# Side-chain replacements in a minibinder for Mth938 domain-containing protein

Target, Mth938 domain-containing protein: MASPKIASLSWGQMKVQGSTLTYKDCKVWPGGSRAWDWRETGTEHSPGVQPADVKEVAEKGVQTLVIGRGMSEALKVPPSTVEYLEKQGIDVRVLQTEQAVKEYNALVAQGVRVGGVFHSTC

Starting minibinder: MEEFKRRLISNAKSEDTRRRLIAVFARFSAHMAARARGENDPEEMAQYFSLEDGYEMHRLIREVAKDNGESYEPLVIEFDDLLDQ

Folding the sequences together gives this model.
């Protein structure tokens, strides 16, 4: 399954190719996407993205996982989360969300099995 | 939202900052009204409150935080949480 493109981004809204939903926070993987609900894991801006937030995407067999940490980079990404992914052989890209979307879509265009988690506000 | 907006404006030291806050919150209010009507298309929503408006809001929050010797991050997180109301 190919990774879906991120079709659009605005403040607090994201659309993903193949989905009829609009997301504020989203998870994407080869063949799918869904809302990233921080209540499922207890995530807050600090200490930030937990291994549990990225586990579902990682388990889809991605080569690269992009983390969009917000437009002002207020969402922290602890080293432990990066390490969790790297131990599985996954290349990790942690970026401001506009840059993260551009990087993710570039990887999709290259045919990389890329996944991601994106925060579309601060 | 009105309480957060009022707090930022009252804490700004410069009249220019206060006027810019009023303007950007007016655009954010239009965005929130559109969300309440069920609008959610990113291109249409951006006409109410663009990515540039979001960056302007964050610049103004940083100015108010600096004016008061405070960290900006809790304030931008408080702004972000308004979308969930």
């Amino acid at each position: 399954m190919a990774s879906p493109k991120i079709a659009s981004l605005s403040w607090g809204q994201m659309k993903v190719q193949g989905s009829t939903l609009t997301y504020k926070d989203c998870k994407v993987w080869p063949g799918g996407s869904r809302a990233w609900d921080w209540r499922e894991t207890g995530t807050e801006h600090s200490p930030g993205v937990q291994p549990a937030d990225v586990k579902e995407v990682a388990e889809k067999g991605v080569q690269t996982l992009v983390i969009g940490r917000g437009m002002s980079e207020a969402l922290k990404v602890p080293p432990s989360t990066v390490e969790y992914l790297e131990k599985q052989g996954i290349d990790v890209r942690v970026l401001q969300t506009e840059q993260a979307v551009k990087e993710y879509n570039a990887l999709v265009a290259q045919g990389v099995r890329v996944g991601g988690v994106f925060h579309s506000t601060c | 939202m009105e309480e957060f907006k009022r707090r930022l404006i009252s804490n700004a030291k410069s009249e220019d900052t206060r006027r810019r806050l009023i303007a950007v919150f007016a655009r954010f209010s239009a965005h929130m009204a559109a969300r309440a009507r069920g609008e959610n298309d990113p291109e249409e929503m951006a006409q109410y409150f663009s990515l540039e408006d979001g960056y302007e809001m964050h610049r103004l929050i940083r100015e108010v935080a600096k004016d008061n010797g405070e960290s900006y991050e809790p304030l931008v997180i408080e702004f972000d949480d308004l979308l969930d109301q």

All structures and binding outcomes here are computed predictions, not laboratory measurements.

## Step 1: Phe49 to Trp

The binder's Phe49, a loop residue resting against target Trp11, becomes Trp. The modelled interface deteriorates. The new ring still meets Trp11, but the binder's His31 and Met45 lose target Gln13, and its Pro42 loses a backbone hydrogen bond to target Ser10. The extra bulk may displace these neighbours. The starting design remains the current lead.

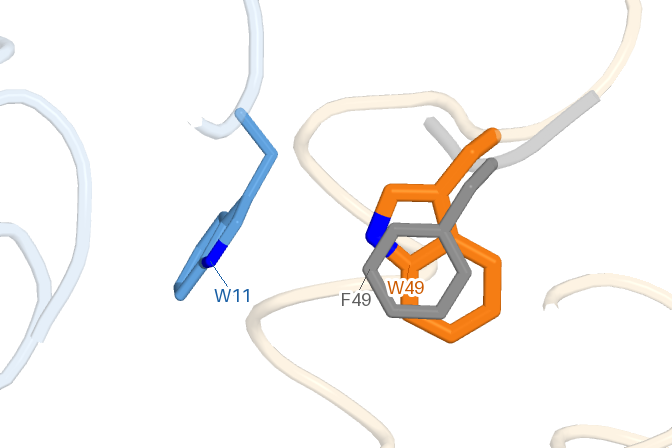
Phe49 to Trp beside target Trp11, with the old side chain gray, the new one orange and the target blue. Here and below, any dashes link polar atoms that lie close in one sampled model; the description keeps to bonds found in a majority of the models.

## Step 2: Tyr55 to Ser

In binder helix 4, Tyr55 lies against target Met71 and hydrogen-bonds to target Gln96 and Glu98. With Ser here, the design is predicted to bind far more weakly. It cannot be placed reliably on the target, perhaps because serine is too short to reach those partners.

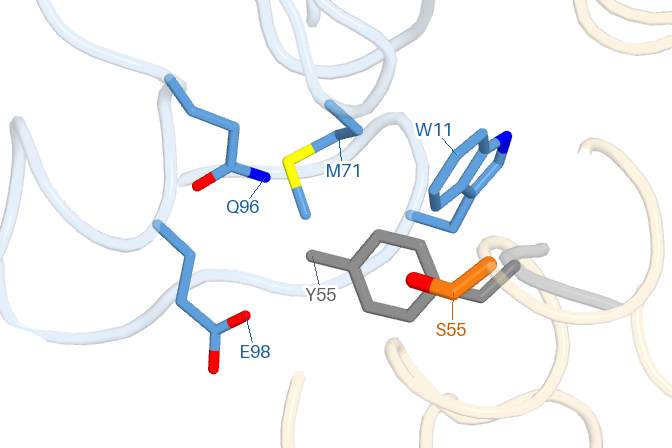
Tyr55 to Ser, with target Trp11, Met71, Gln96 and Glu98.

## Step 3: Tyr55 to His

The same tyrosine, with its contacts to target Met71, Gln96 and Glu98, now becomes His. This replacement is expected to enhance affinity, and it gives the current lead. His55 keeps the hydrogen bond to Glu98. The binder's Phe28 reaches target Trp11 and its Arg35 engages target Gly12 and Gln13, although its His31 and Pro42 lose contacts. A compact polar ring may preserve the reach that serine lacks while letting the binder settle differently.

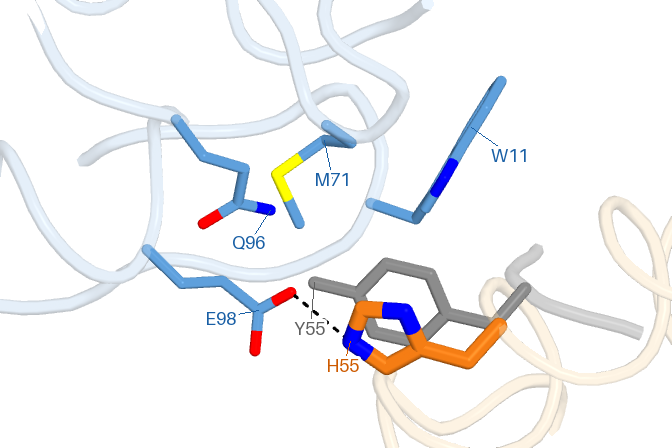
Tyr55 to His, with target Trp11, Met71, Gln96 and Glu98.

## Step 4: Glu73 to Arg

Glu73, in binder helix 5, forms a salt bridge with target Lys76, and Arg reverses its charge. The variant is inferior to the current lead by the score. The bridge is gone and the arginine sits near target Arg69, so an attraction has probably become a repulsion.

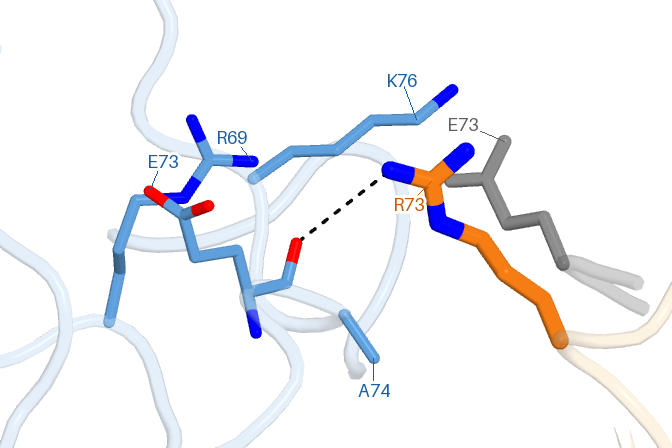
Binder Glu73 to Arg, with the target's Arg69, Glu73, Ala74 and Lys76.

## Step 5: Asp41 to Glu and Leu83 to Lys

The binder's Asp41, a loop residue that only grazes target Lys15, becomes Glu. Its Leu83, which rests on target Trp11 and Thr121 from helix 5, becomes Lys. The modelled interface deteriorates sharply, and no dependable binding arrangement emerges. A charge at a hydrophobic contact is a plausible cause, but the two replacements cannot be judged separately.

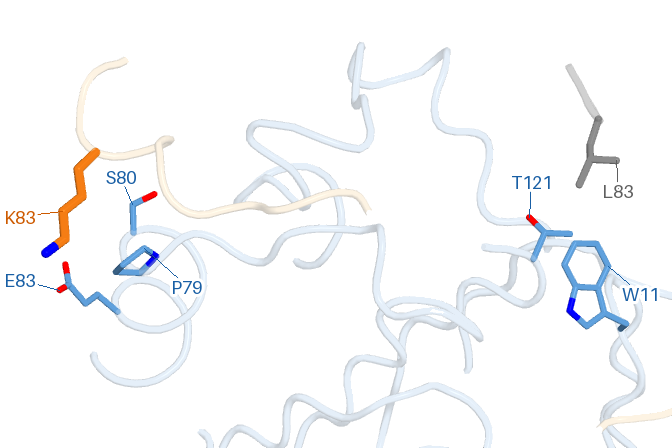
Leu83 to Lys, with the variant superimposed on the earlier design's pose, near target Trp11 and Thr121.

## Step 6: Ala23 to Glu and Val76 to Ile

Ala23, in binder helix 2, has no persistent target contact and becomes Glu. Val76, in helix 5, touches target Cys122 and becomes Ile. The design is predicted to bind more tightly, so both replacements join the current lead.

Glu23 also lacks a steady partner, and Ile76 stays on Cys122. The binder's His31 and Pro42 regain target Gln13 and its Leu51 regains target Met71, while its Phe28 and Arg35 disengage. Isoleucine may fill the space more fully, or glutamate may suit the helix surface; neither effect is isolated.

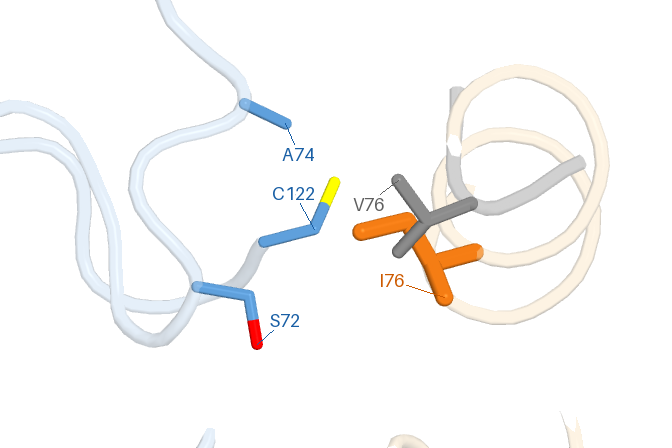
Val76 to Ile, with target Ser72, Ala74 and Cys122.

## Step 7: Met45 to Ser

Met45, in binder helix 3, lies against target Gln13. Shortening it to Ser is expected to reduce affinity. Ser45 hydrogen-bonds to Gln13, but the binder's His31 loses its own bond to that residue. A new hydrogen bond must pay for displacing water, and this one apparently does not make up for the lost packing.

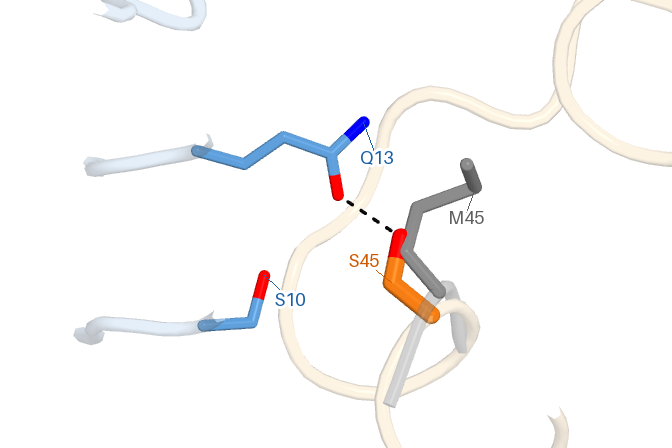
Met45 to Ser, with target Ser10 and Gln13.

## Step 8: His31 to Trp

His31, in binder helix 2, hydrogen-bonds to target Gln13 and is replaced by Trp. The modelled interface improves, and this design becomes the current lead. Trp31 gives up Gln13, hydrogen-bonds to the backbone of target Trp11, and lies against that residue and the adjacent Gly12. The binder's Phe28 also returns to Trp11. The indole probably suits this target loop because it combines a broad packing face with a hydrogen-bond donor.

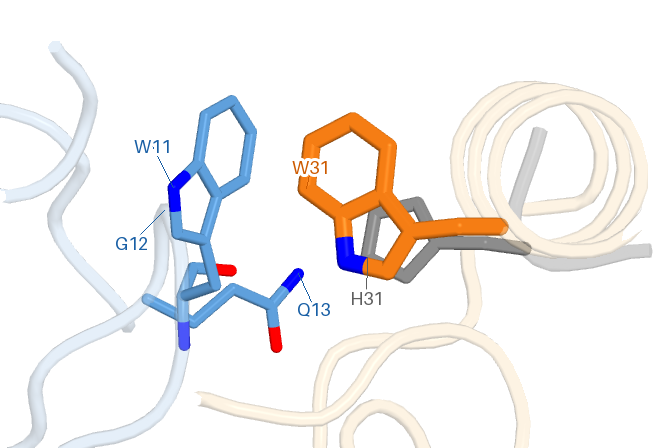
His31 to Trp, with target Trp11, Gly12 and Gln13.

## Step 9: Leu51 to His

Leu51, in binder helix 4, nestles among target Ser10, Trp11, Met71 and Glu98. The His variant is far inferior by the score. His51 makes hydrogen bonds with target Leu9, Trp11 and Glu98, yet no longer packs against Ser10, Trp11 or Met71. The binder's Phe28 and Trp31 also leave Trp11. This site seems to need a hydrophobic fit more than added polar bonds.

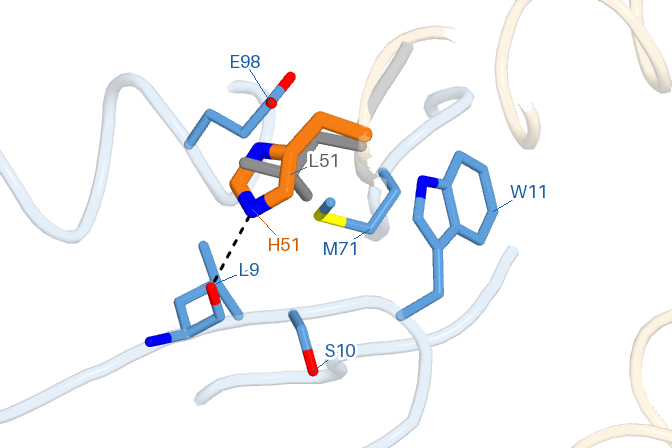
Leu51 to His, with target Leu9, Ser10, Trp11, Met71 and Glu98.

## Step 10: Ala46 to Gly and Phe49 to Tyr

Ala46, which brushes target Ser10 from binder helix 3, becomes Gly, while binder Phe49, against target Trp11, becomes Tyr. Together they are expected to reduce affinity greatly. Both positions keep their contacts, and binder Trp31 merely loses target Gly12, so the contacts explain little. Glycine may loosen the helix, or the added hydroxyl may be poorly accommodated.

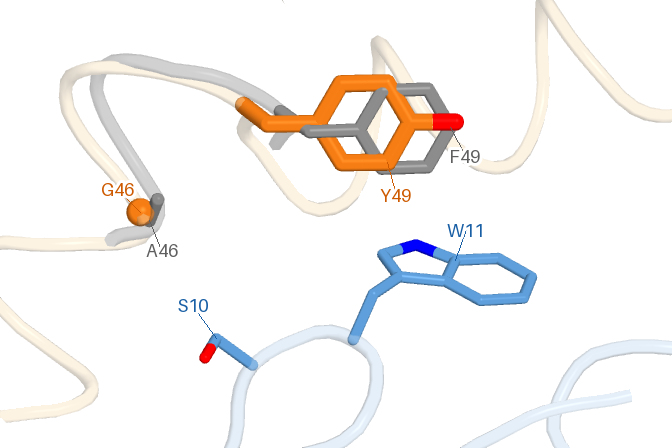
Phe49 to Tyr and Ala46 to Gly, with target Ser10 and Trp11.

## Step 11: Phe79 to Tyr and Asp80 to Leu

In binder helix 5, Phe79 touches target Trp11 and Cys122, while Asp80 hydrogen-bonds to target His45, His119, Thr121 and the backbone of Cys122. When they become Tyr and Leu respectively, the modelled interface deteriorates severely. Tyr79 retains only Cys122. Leu80 touches target His45, Ala74 and Cys122, but its side chain cannot hydrogen-bond. Losing that polar network is a likely cost, though the tyrosine may contribute.

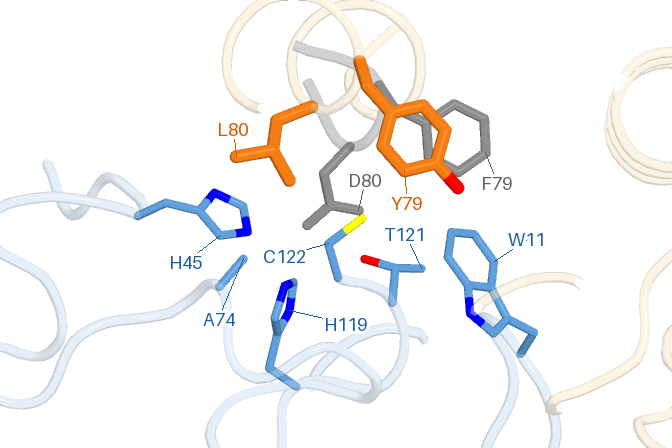
Asp80 to Leu and Phe79 to Tyr, with target Trp11, His45, His119, Thr121 and Cys122.

## Step 12: Met57 to Leu

Met57, in binder helix 4, makes no lasting contact with the target and becomes Leu. Predicted binding is essentially unchanged, and the current lead keeps Met. Other contacts shift, but Leu57 finds no partner either, which probably explains the tolerance.

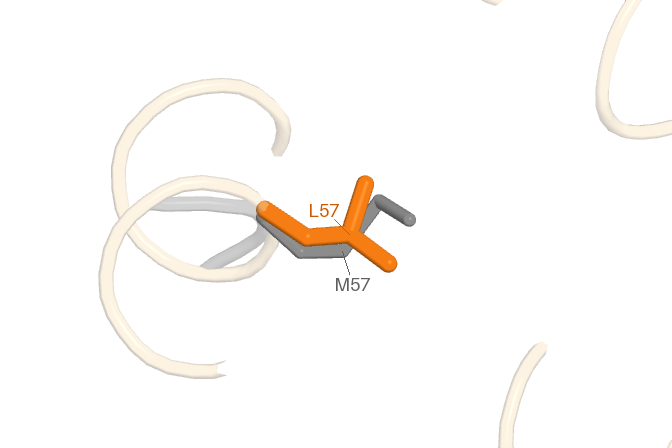
Met57 to Leu, with no target residue near enough to draw.

## Step 13: His58 to Phe

His58, also in binder helix 4, touches and hydrogen-bonds to target Ser72. The Phe variant is about equal by the score and is not carried forward. Phe58 lies against target Trp11, Met71, Ser72 and Cys122, while the binder's Tyr72 now bonds to Ser72. These gains may offset the lost histidine bond.

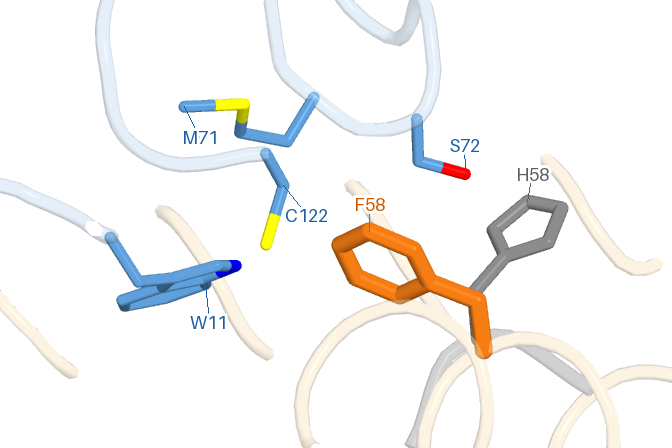
His58 to Phe, with target Trp11, Met71, Ser72 and Cys122.

## Step 14: Asp84 to Lys

Near the end of binder helix 5, Asp84 forms a salt bridge with target Lys24. With Lys in its place, the design is predicted to bind much more weakly. Lys84 has no stable partner, and the binder's Phe28 and Trp31 lose target Trp11. As in step 4, reversing an acid that faces a target lysine probably removes a useful attraction.

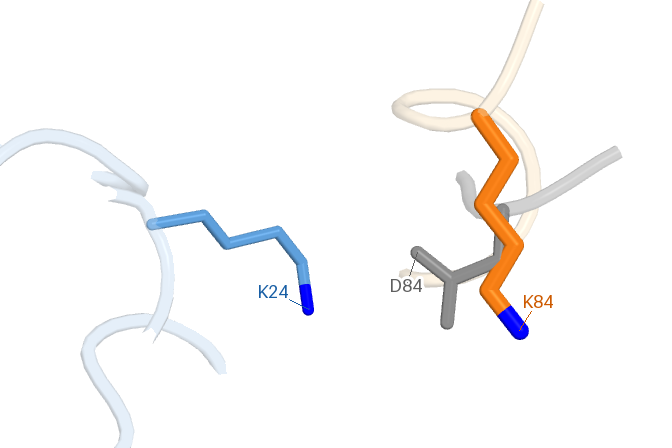
Asp84 to Lys, with target Lys24.

## Step 15: Asp81 to Glu

Asp81, in binder helix 5, makes only glancing contact with target His45. Glu keeps the charge and adds a methylene group. The result is markedly inferior by the score. Glu81 has no consistent target contact and binder Phe28 slips off target Trp11, but these small changes do not explain so large an effect.

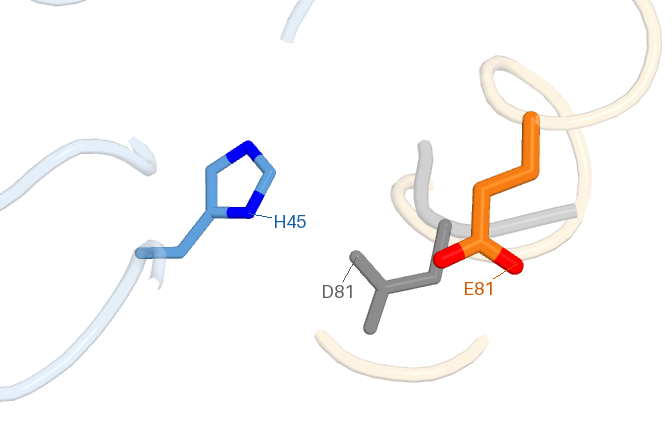
Asp81 to Glu, with target His45.

## Step 16: Trp31 to Ile

The binder's Trp31, which covers target Trp11 and Gly12 and bonds to the Trp11 backbone, becomes Ile. The modelled interface deteriorates greatly. Ile31 does not hold the target, and the binder's Phe28, Pro42 and Leu51 also lose contacts. Hydrophobicity alone appears insufficient, since isoleucine has neither the reach nor the donor of an indole.

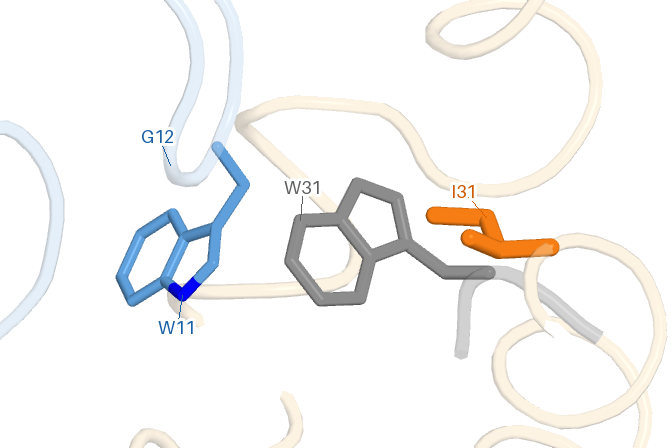
Trp31 to Ile, with target Trp11 and Gly12.

## Step 17: Met45 to Leu and Asp80 to Asn

The binder's Met45, against target Gln13, becomes Leu. Its Asp80, bonded to target His45, His119, Thr121 and Cys122, becomes Asn. The pair is expected to reduce affinity substantially. Leu45 still meets Gln13, and Asn80 keeps Thr121 and Cys122 but loses the histidines. The binder's Phe28 and Trp31 also release target Trp11. The histidines may prefer a carboxylate to a neutral amide, although Leu45 could share the blame.

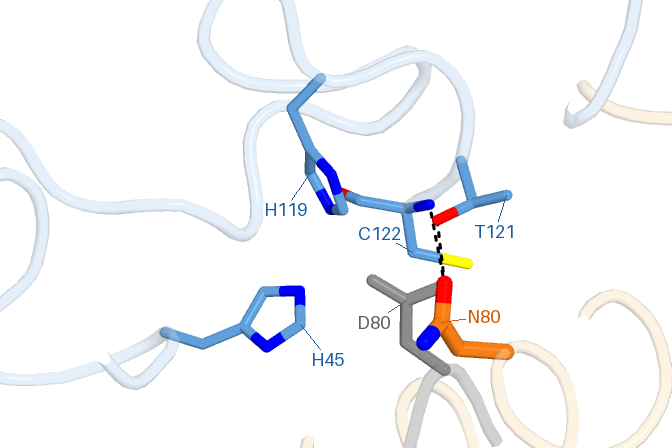
Asp80 to Asn, with target His45, His119, Thr121 and Cys122.

## Step 18: Phe28 to Trp

Phe28, in binder helix 2, leans on target Trp11 and is enlarged to Trp. This variant is predicted to bind far more weakly. Trp28 makes no sustained target contact, and the binder's Trp31 shifts from target Trp11 and Gly12 to Gln13. The larger ring probably crowds Trp31, one helical turn away.

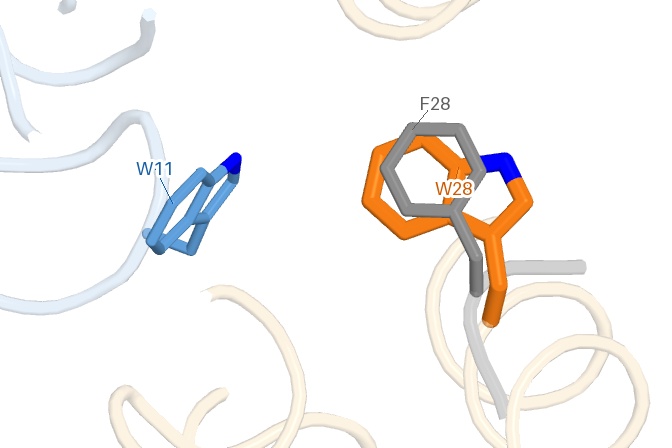
Phe28 to Trp, with target Trp11.

## The final design and what the target wants

The best design is the one from step 8, carrying Ala23 to Glu, His31 to Trp, Tyr55 to His and Val76 to Ile. It is far superior to the start by the score, and its interface is modelled with confidence.

Final minibinder: MEEFKRRLISNAKSEDTRRRLIEVFARFSAWMAARARGENDPEEMAQYFSLEDGHEMHRLIREVAKDNGESYEPLIIEFDDLLDQ

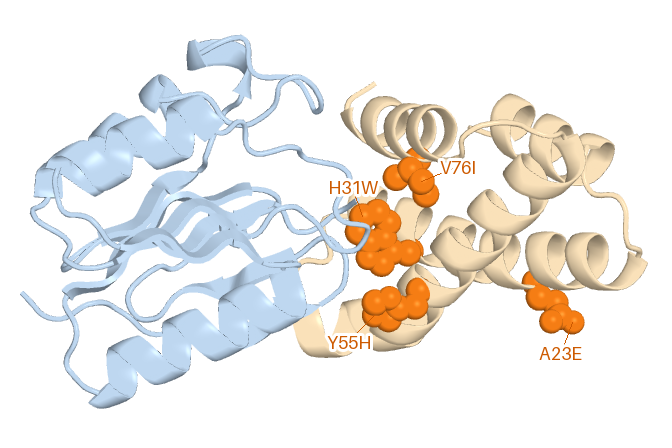
The whole final complex, with the target pale blue, the binder pale orange and side chains that differ from the start as orange spheres.

The predictions favor a closely fitted hydrophobic shell around target Trp11, built from the binder's Phe28, Trp31, Phe49, Leu51, Phe79 and Leu83. Trp suits position 31, where it also bonds to the target backbone, whereas Phe is preferred over Trp at 28 and 49. Further packing comes from binder Pro42 and Met45 on target Gln13, and from binder Ile76 on target Cys122.

Among the binder's polar positions, the predictions favor His55 facing target Glu98, and acids at 73 and 84, which can pair with target Lys76 and Lys24. Asp80 appears well matched to target His45, His119 and Thr121, though it is only replaced alongside other residues. Position 58 accepts His or Phe, and 57 accepts Met or Leu.

The changes to avoid in the binder, by these predictions, are Ser at 45 or 55, Ile at 31, His at 51, Glu at 81 and positive charges at 73 or 84.